# Design review: a minibinder against a Pseudomonas immunity 42 family protein

Target sequence: MILGDPYAFAVQFDVVESWNIQGDSWRNGVFVLYVDGQKVFDHLDVVELRTTIGFYSGLPLESLGCGEVESDFTMLYREAESYFTGEGESLSEGLCSLTCTAMEDRGCYVYFQRCAESDRFVWSVNGGVDISEAIFPQGTLRSVLVQLSGVNISV

Starting binder: NKIYRPSDEEAMEIIAYLLRNYVEQYPPESRKENLEKFVYESVRLVASIFKNYGLKISDTEEILKKVFEEYGIPPEKFEEIVKEYFKKR

A model of the two together, with the target as the first chain:
């Protein structure tokens, strides 16, 4: 099941029945995250999907402010890295983390900034060694999270 | 430019609500069958979220304790997991 547009932003959740015990409440499966036509996270690790869905469902998107796209994307990534994974105390307006625990375990970090007319994604698949950016219309992330609210992976 | 987010009190209520919804996806029998795994996954979820809400580790540990006790999980089953998880961070 893919939610969103893989050429912009999308998440994929696939329960793998053979990885789960019949009658068990655990929902083990595959998680993939797409940004800008790339599988930013595509490890075939066993992922507990209720935890991953819980993370994205719990994002504070409606209470975020708006930032400025003019800032350098590498500096924005480093600011987010310092705040979310280090001891940084300040965070640019509109910025939050999209890095669930499965991604963090693999050194894959994705940060998001809501801006006045755009959604800005900055990420690294290798612990900040290489940093990428993509910019899409505002609401790109929100539309995926709205679709996620209707997802039921129980049975 | 100030970061717009809920107050600390609102953030704590929201995270507690999110954690309760997560817990409710697992019947009590399922939680008891592998309680250590259930506690660990619950802590991982909350630990991934709290900085998005601007919360401190101490407030986040308080939420975990409160909700785990609400669901009848004894402190000896979660206190070490919570402390060890946040020590690594």
């Amino acid at each position: 099941m893919i939610l969103g547009d893989p050429y912009a932003f999308a998440v994929q959740f696939d329960v793998v029945e053979s990885w789960n015990i019949q009658g068990d409440s655990w929902r083990n499966g595959v998680f993939v995250l797409y940004v800008d036509g790339q599988k930013v996270f595509d490890h075939l690790d066993v992922v507990e999907l209720r935890t991953t869905i819980g993370f994205y469902s719990g994002l504070p998107l409606e209470s975020l402010g708006c930032g400025e796209v003019e800032s350098d994307f590498t500096m924005l990534y480093r600011e987010a890295e310092s705040y979310f994974t280090g001891e940084g105390e300040s965070l640019s307006e509109g910025l939050c983390s999209l890095t669930c625990t499965a991604m963090e375990d693999r050194g894959c970090y994705v940060y998001f900034q809501r801006c006045a007319e755009s959604d800005r994604f900055v990420w690294s698949v290798n612990g900040g060694v290489d940093i990428s950016e993509a910019i899409f219309p505002q609401g790109t992330l929100r539309s995926v999270l709205v679709q996620l609210s209707g997802v039921n992976i129980s049975v | 430019n100030k970061i717009y987010r809920p107050s600390d009190e609102e953030a704590m209520e929201i995270i507690a609500y999110l954690l309760r919804n997560y817990v409710e996806q697992y019947p009590p029998e399922s939680r008891k069958e592998n309680l250590e795994k259930f506690v660990y996954e619950s802590v991982r979820l909350v630990a991934s979220i709290f900085k998005n809400y601007g919360l401190k580790i101490s407030d986040t540990e308080e939420i975990l304790k409160k909700v785990f006790e609400e669901y009848g999980i004894p402190p000896e089953k979660f206190e070490e997991i919570v402390k060890e998880y946040f020590k690594k961070r």

All structures and binding effects described here come from computational prediction, not from laboratory measurement.

## 1. F38->W, E41->D, R89->K

In the starting binder, which is the first reference, F38 and E41 lie against target W26. E41 also hydrogen-bonds to target T51, and R89 forms a salt bridge with target E104.

The replacements are predicted to weaken binding greatly. The variant has no reliable placement, so contacts cannot explain the loss. Each replacement preserves chemical class, which suggests that size or reach matters at one or more of these positions.

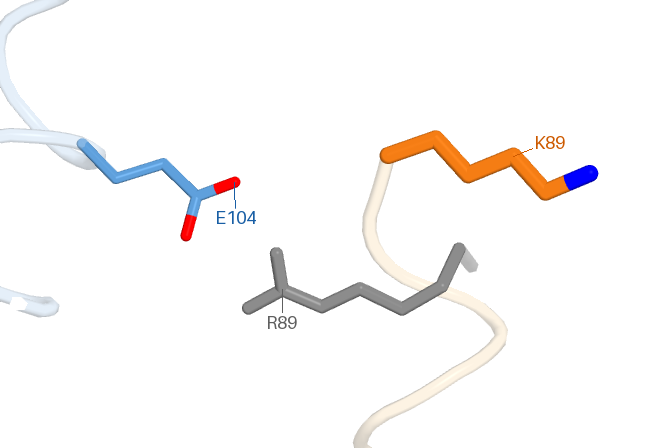
Binder R89->K near target E104, overlaid on the reference pose, with the old side chain gray, the new one orange and target residues blue. In every panel, a dashed line is a polar contact in that particular model; only those that persist from model to model count as bonds in the text.

## 2. R5->E, Y22->F, K51->M

Binder R5 only grazes target S63, while Y22 rests against target R50 and T51 and hydrogen-bonds to the latter. The binder's K51 side chain bonds to the backbone of target Y83, F84 and G86.

Predicted affinity decreases. F22 and M51 keep their packing but lose the side-chain hydrogen bonds, and binder L45 loses contact with target F55. Removing the hydroxyl and the amine probably leaves polar target groups without partners, though their separate costs are unknown.

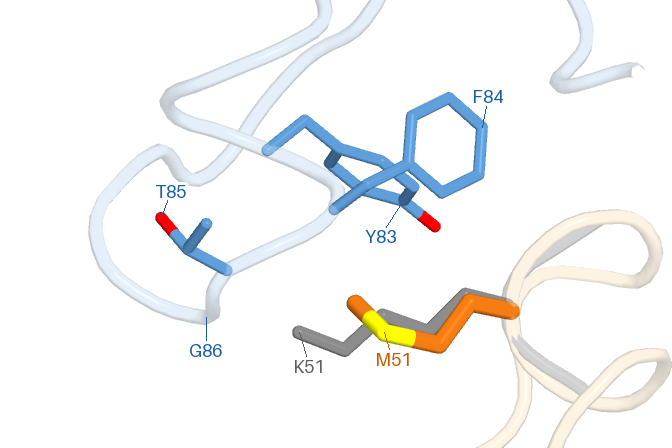
Binder K51->M beside target Y83, F84, T85 and G86.

## 3. R5->F, E41->L, N52->R

Binder R5 is peripheral, and E41 meets target W26 and T51. N52 sits among target P60, F84, C96 and S97, hydrogen-bonding to the S97 backbone.

The result is a large predicted loss, with no dependable complex to inspect. Arginine may be too long for the space around N52, and leucine cannot make the hydrogen bond of E41.

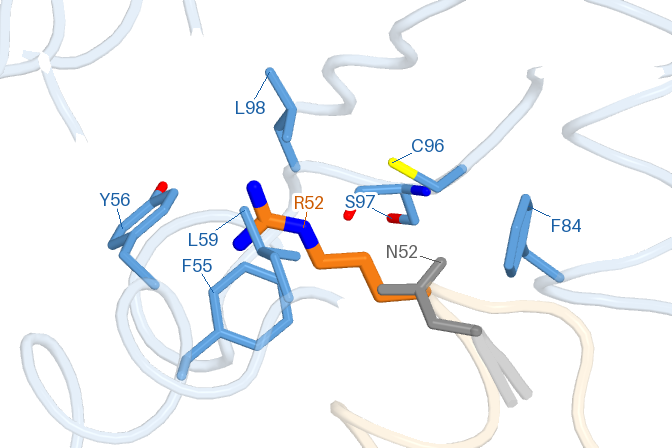
Binder N52->R overlaid on the reference pose, near target F55, F84, C96 and S97.

## 4. Y22->Q, K37->R, K77->I

Binder Y22 contacts target R50 and T51, K37 leans on target W26, and K77 has no lasting contact with the target.

The predicted effect is strongly negative. Q22 hardly reaches either former partner. R37 keeps its contact and adds a hydrogen bond to target N28, while binder E41 comes near the like charge of target E48. Loss of the aromatic ring at position 22 is a likely cause, since glutamine offers much less packing surface.

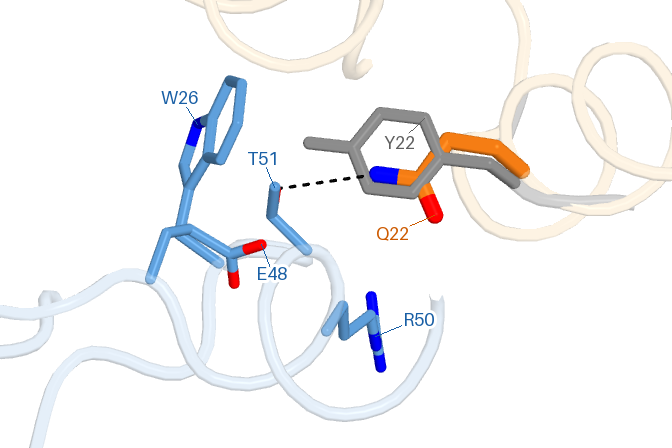
Binder Y22->Q with target W26, E48, R50 and T51.

## 5. Y4->F, R44->N, Y53->D

Binder Y4 touches target L64, and R44 hydrogen-bonds to target T101 and pairs with target D105. Y53 lies against target P60 and bonds to the backbone of target G58.

This combination is predicted to be highly deleterious, and its binding geometry is uncertain. Aspartate at position 53 is a plausible culprit because it puts a short, charged group where a ring covers proline, but the variant does not isolate it.

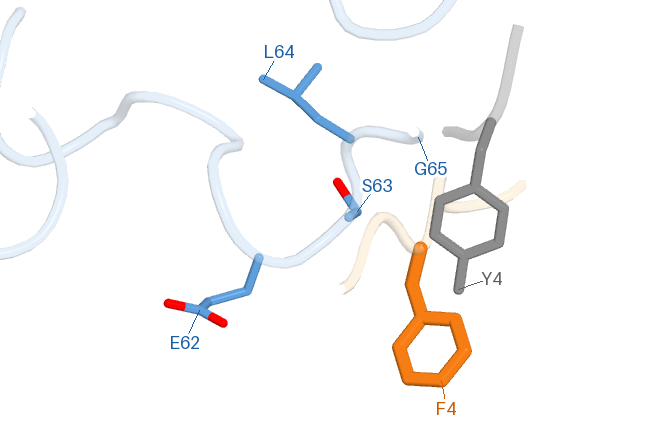
Binder Y4->F overlaid on the reference pose, beside target E62, S63, L64 and G65.

## 6. Y26->F, S30->D, R44->A

Binder Y26 nestles against target S25, W26 and R50 and hydrogen-bonds to target E48. S30 bonds to target S25, and R44 engages target T101 and D105.

The replacements are predicted to strengthen binding, and all three carry forward into the new reference. F26 retains the ring contacts without the E48 bond. D30 hydrogen-bonds to both the side chain and the backbone of target S25, while A44 only brushes target T101. A firmer hold on the S25 loop may outweigh the lost polar contacts, although no single replacement can be credited.

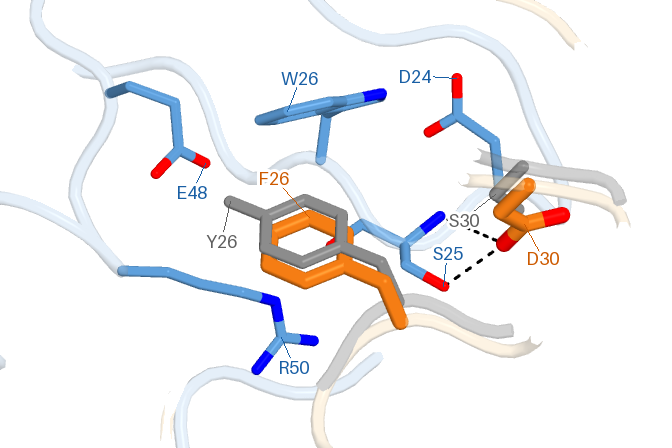
Binder Y26->F and S30->D with target D24, S25, W26, E48 and R50.

## 7. K2->Y, F26->L, F38->D

Binder K2 makes only glancing contact with target E93. F26 and F38 both touch target W26, and F26 also meets target S25 and R50.

Predicted affinity decreases sharply, and the binder cannot be placed with confidence. Taking two aromatic neighbors away from target W26, and making one of them charged, probably undermines that hydrophobic patch.

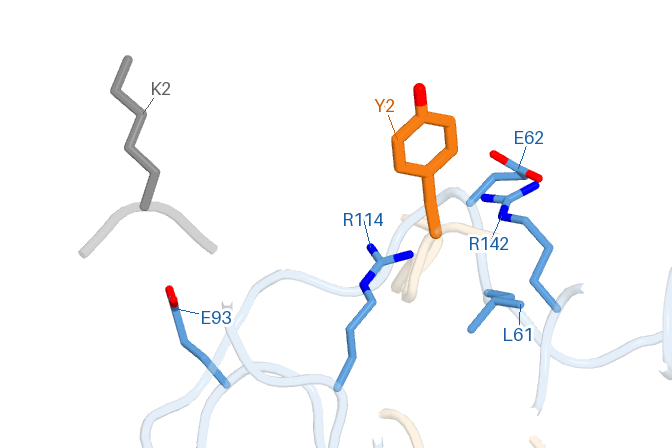
Binder K2->Y overlaid on the reference pose, near target L61, E62, E93, R114 and R142.

## 8. K51->L, Y53->I, G54->M

Binder K51 both contacts and hydrogen-bonds to target Y83 and F84. Y53 engages target G58 and P60, and the binder's loop residue G54 skims target Y83.

A large predicted loss follows, without a trustworthy pose. Neither leucine nor isoleucine can form side-chain hydrogen bonds, and methionine may strain a turn suited to glycine. Any of these could contribute.

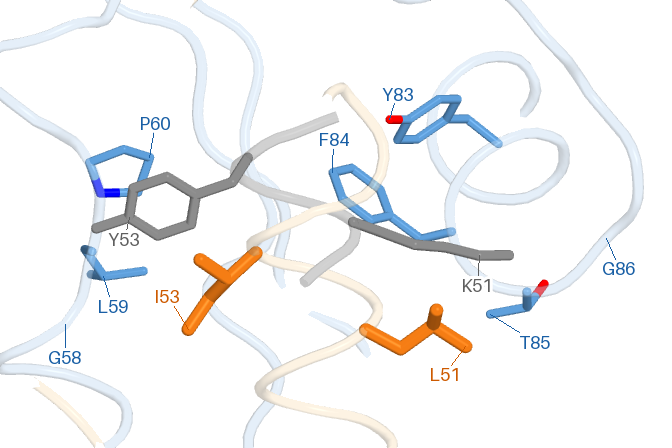
Binder K51->L and Y53->I overlaid on the reference pose, with target G58, P60, Y83 and F84.

## 9. Y4->S, Q25->R, S48->G

In the current reference, binder Y4 rests on target S63, Q25 hydrogen-bonds to target R50, and S48 touches target F55.

The variant is predicted to weaken binding substantially. R25 puts a positive charge beside target R50, S4 and G48 retain only faint contacts, and binder L45 loses target F55. Charge repulsion and thinner packing are both likely costs, and glycine may also loosen the helix.

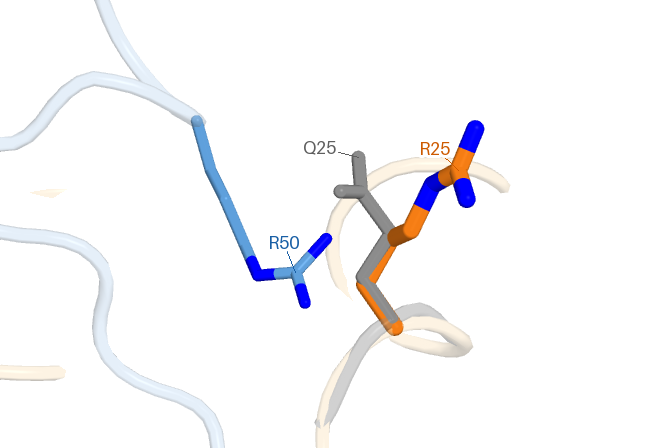
Binder Q25->R beside target R50.

## 10. Y4->S, Y22->F, K37->R

Binder Y4 contacts target S63, Y22 hydrogen-bonds to target T51, and K37 lies along target W26.

The predicted effect is negative. S4 makes only light contact with target S63 to G65, and F22 keeps its packing without the hydrogen bond. R37 again bonds to target N28, apparently too little to compensate. Both variants containing F22 fall behind, which suggests that the T51 bond matters.

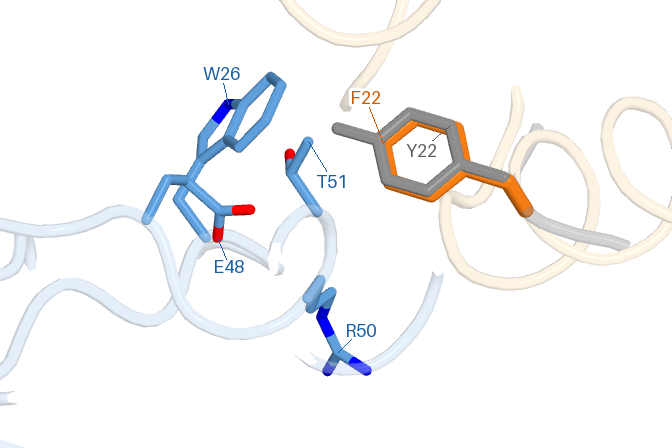
Binder Y22->F with target W26, E48, R50 and T51.

## 11. Y4->W, Q25->D, K51->E

Binder Y4 meets target S63, Q25 bonds to target R50, and K51 bonds to the backbone of target Y83 and F84.

Together these replacements are predicted to be strongly deleterious, leaving no credible bound arrangement. Glutamate cannot donate hydrogen bonds to backbone carbonyls as lysine does, which may be part of the reason. Any attraction between D25 and target R50 appears insufficient.

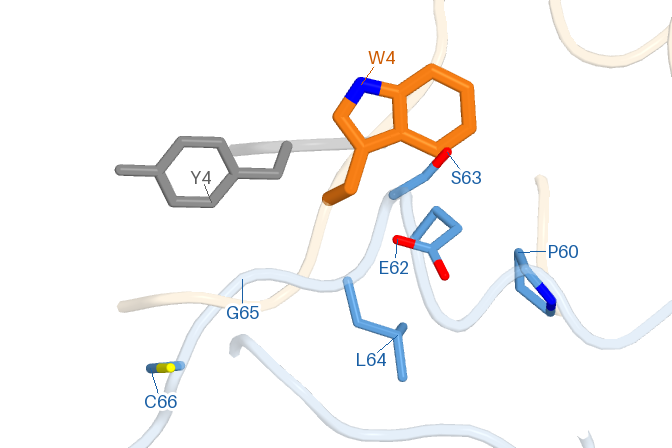
Binder Y4->W overlaid on the reference pose, near target P60, S63, L64 and G65.

## 12. N1->D, Q25->L, K37->E

Binder N1 has no stable target partner, whereas Q25 holds target R50 and K37 flanks target W26.

Predicted affinity decreases greatly, and the binder shifts position. D1 and L25 just reach target Q147 and L44, respectively, and E37 has no persistent contact. Binder F26, D30 and K51 also lose interactions with target R50, S25 and Y83. Positions 25 and 37 may therefore help align the wider interface.

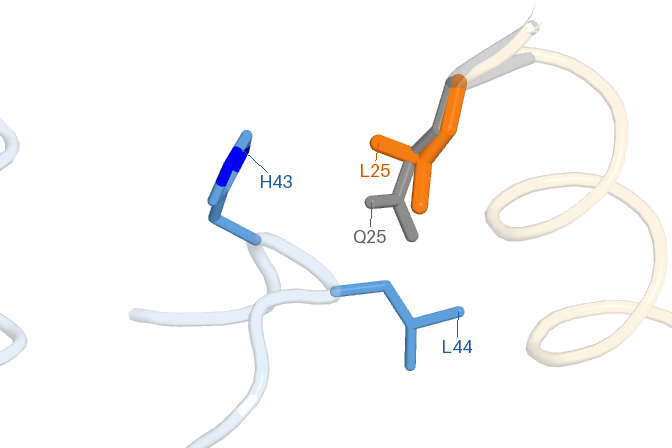
Binder Q25->L near target H43 and L44, with the reference binder overlaid on the variant's pose.

## 13. R5->M, K37->D, L45->S

Here binder R5 hydrogen-bonds to the backbone of target L95, K37 touches target W26, and L45 covers target G54 and F55.

The outcome is a predicted loss. M5 gives up the backbone bond, D37 scarcely meets target W26, and S45 contacts target T51 instead of G54 and F55. Binder A44, I49 and Y85 gain contacts, but these seem not to repay the lost bond and hydrophobic coverage.

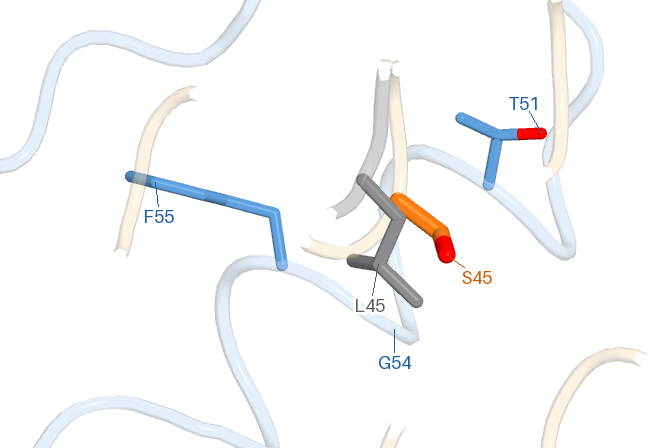
Binder L45->S with target T51, G54 and F55.

## 14. L18->A, P27->T, D30->E

Binder L18 lies against target G58. P27 lightly touches target S25, which D30 holds through both side chain and backbone.

The predicted effect is markedly negative. A18 and T27 have no sustained target contact, and E30 touches target S25 without hydrogen-bonding. Binder Q25 now bonds to target R50 through its backbone instead, and K51 loses its packing against target Y83. Glutamate is probably too long for the geometry that aspartate satisfies, and alanine too short to stand in for leucine.

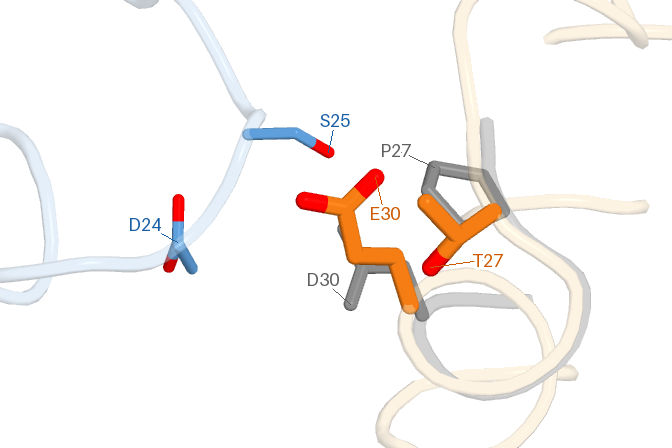
Binder D30->E and P27->T beside target D24 and S25.

## 15. Y22->W, K37->R, I49->L

Binder Y22 contacts target R50 and T51, K37 meets target W26, and I49 touches target F55.

Predicted affinity increases, and the variant becomes the reference with all three replacements. W22 lies against target R50 and preserves the T51 hydrogen bond. R37 contacts target W26 and E48 and bonds to N28, while L49 spans target F55 and G58. Binder A44 and Y85 gain contact with target T101, although N52 loses target C96.

Tryptophan, like tyrosine, combines a ring with a hydrogen-bond donor, whereas phenylalanine and glutamine each supply only one of these. That may explain the pattern at position 22. K37->R also occurs in two variants with predicted losses, so it does not guarantee a gain.

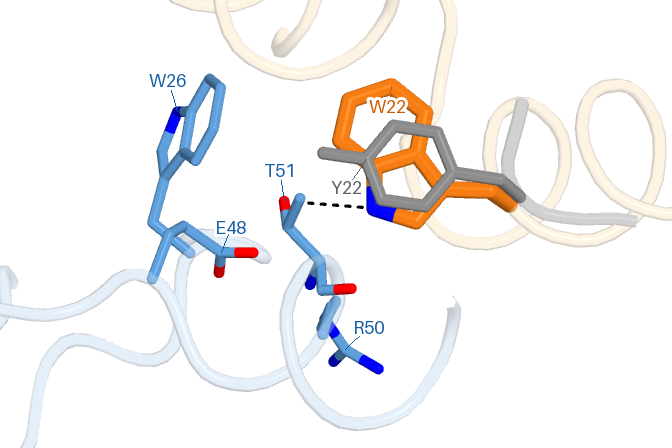
Binder Y22->W with target W26, E48, R50 and T51.

## 16. F38->D, K51->R, Y53->K

Binder F38 borders target W26, K51 bonds to the backbone of target Y83, F84 and G86, and Y53 engages target G58 and P60.

These replacements are predicted to weaken binding severely, and no reliable pose emerges. Exchanging two interface rings for charged groups is a likely reason. Whether arginine alone could serve at position 51 remains open.

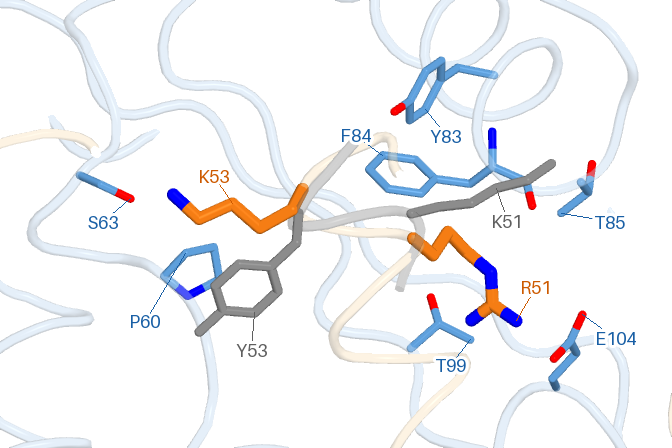
Binder K51->R and Y53->K overlaid on the reference pose, near target P60, S63, Y83 and F84.

## The resulting design and what the predictions favor

The best design is variant 15, which differs from the start by Y22->W, Y26->F, S30->D, K37->R, R44->A and I49->L and has a confidently predicted interface.

Final binder: NKIYRPSDEEAMEIIAYLLRNWVEQFPPEDRKENLERFVYESVALVASLFKNYGLKISDTEEILKKVFEEYGIPPEKFEEIVKEYFKKR

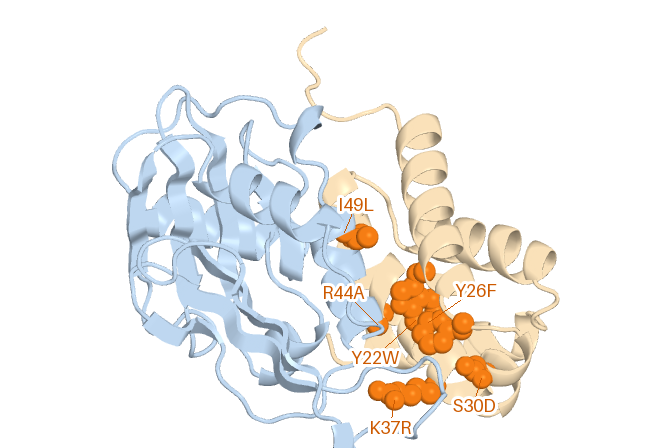
The whole final complex, with the target pale blue, the binder pale orange and side chains that differ from the start as orange spheres.

Because the replacements come in groups, preferences at single positions are inferences. Around target W26, R50 and T51, the predictions favor aromatic binder residues at 26 and 38, and a ring with a hydrogen-bond donor at 22. Polar binder residues complete this patch: Q25 for target R50, D30 for target S25, E41 for target T51, and a long, positive side chain at 37 along target W26.

Across target G54, F55 and G58, the predictions favor aliphatic binder residues at 18, 45 and 49. Binder K51, N52 and Y53 extend the interface by combining packing with hydrogen bonds to the target backbone. Position 44 can be small, at least alongside F26 and D30.

The predictions argue against acidic residues at binder positions 37 and 38, a positive charge facing target R50, a longer side chain at 30, smaller residues at 18 and 45, and replacements that remove the hydrogen bonds made by positions 51 to 53.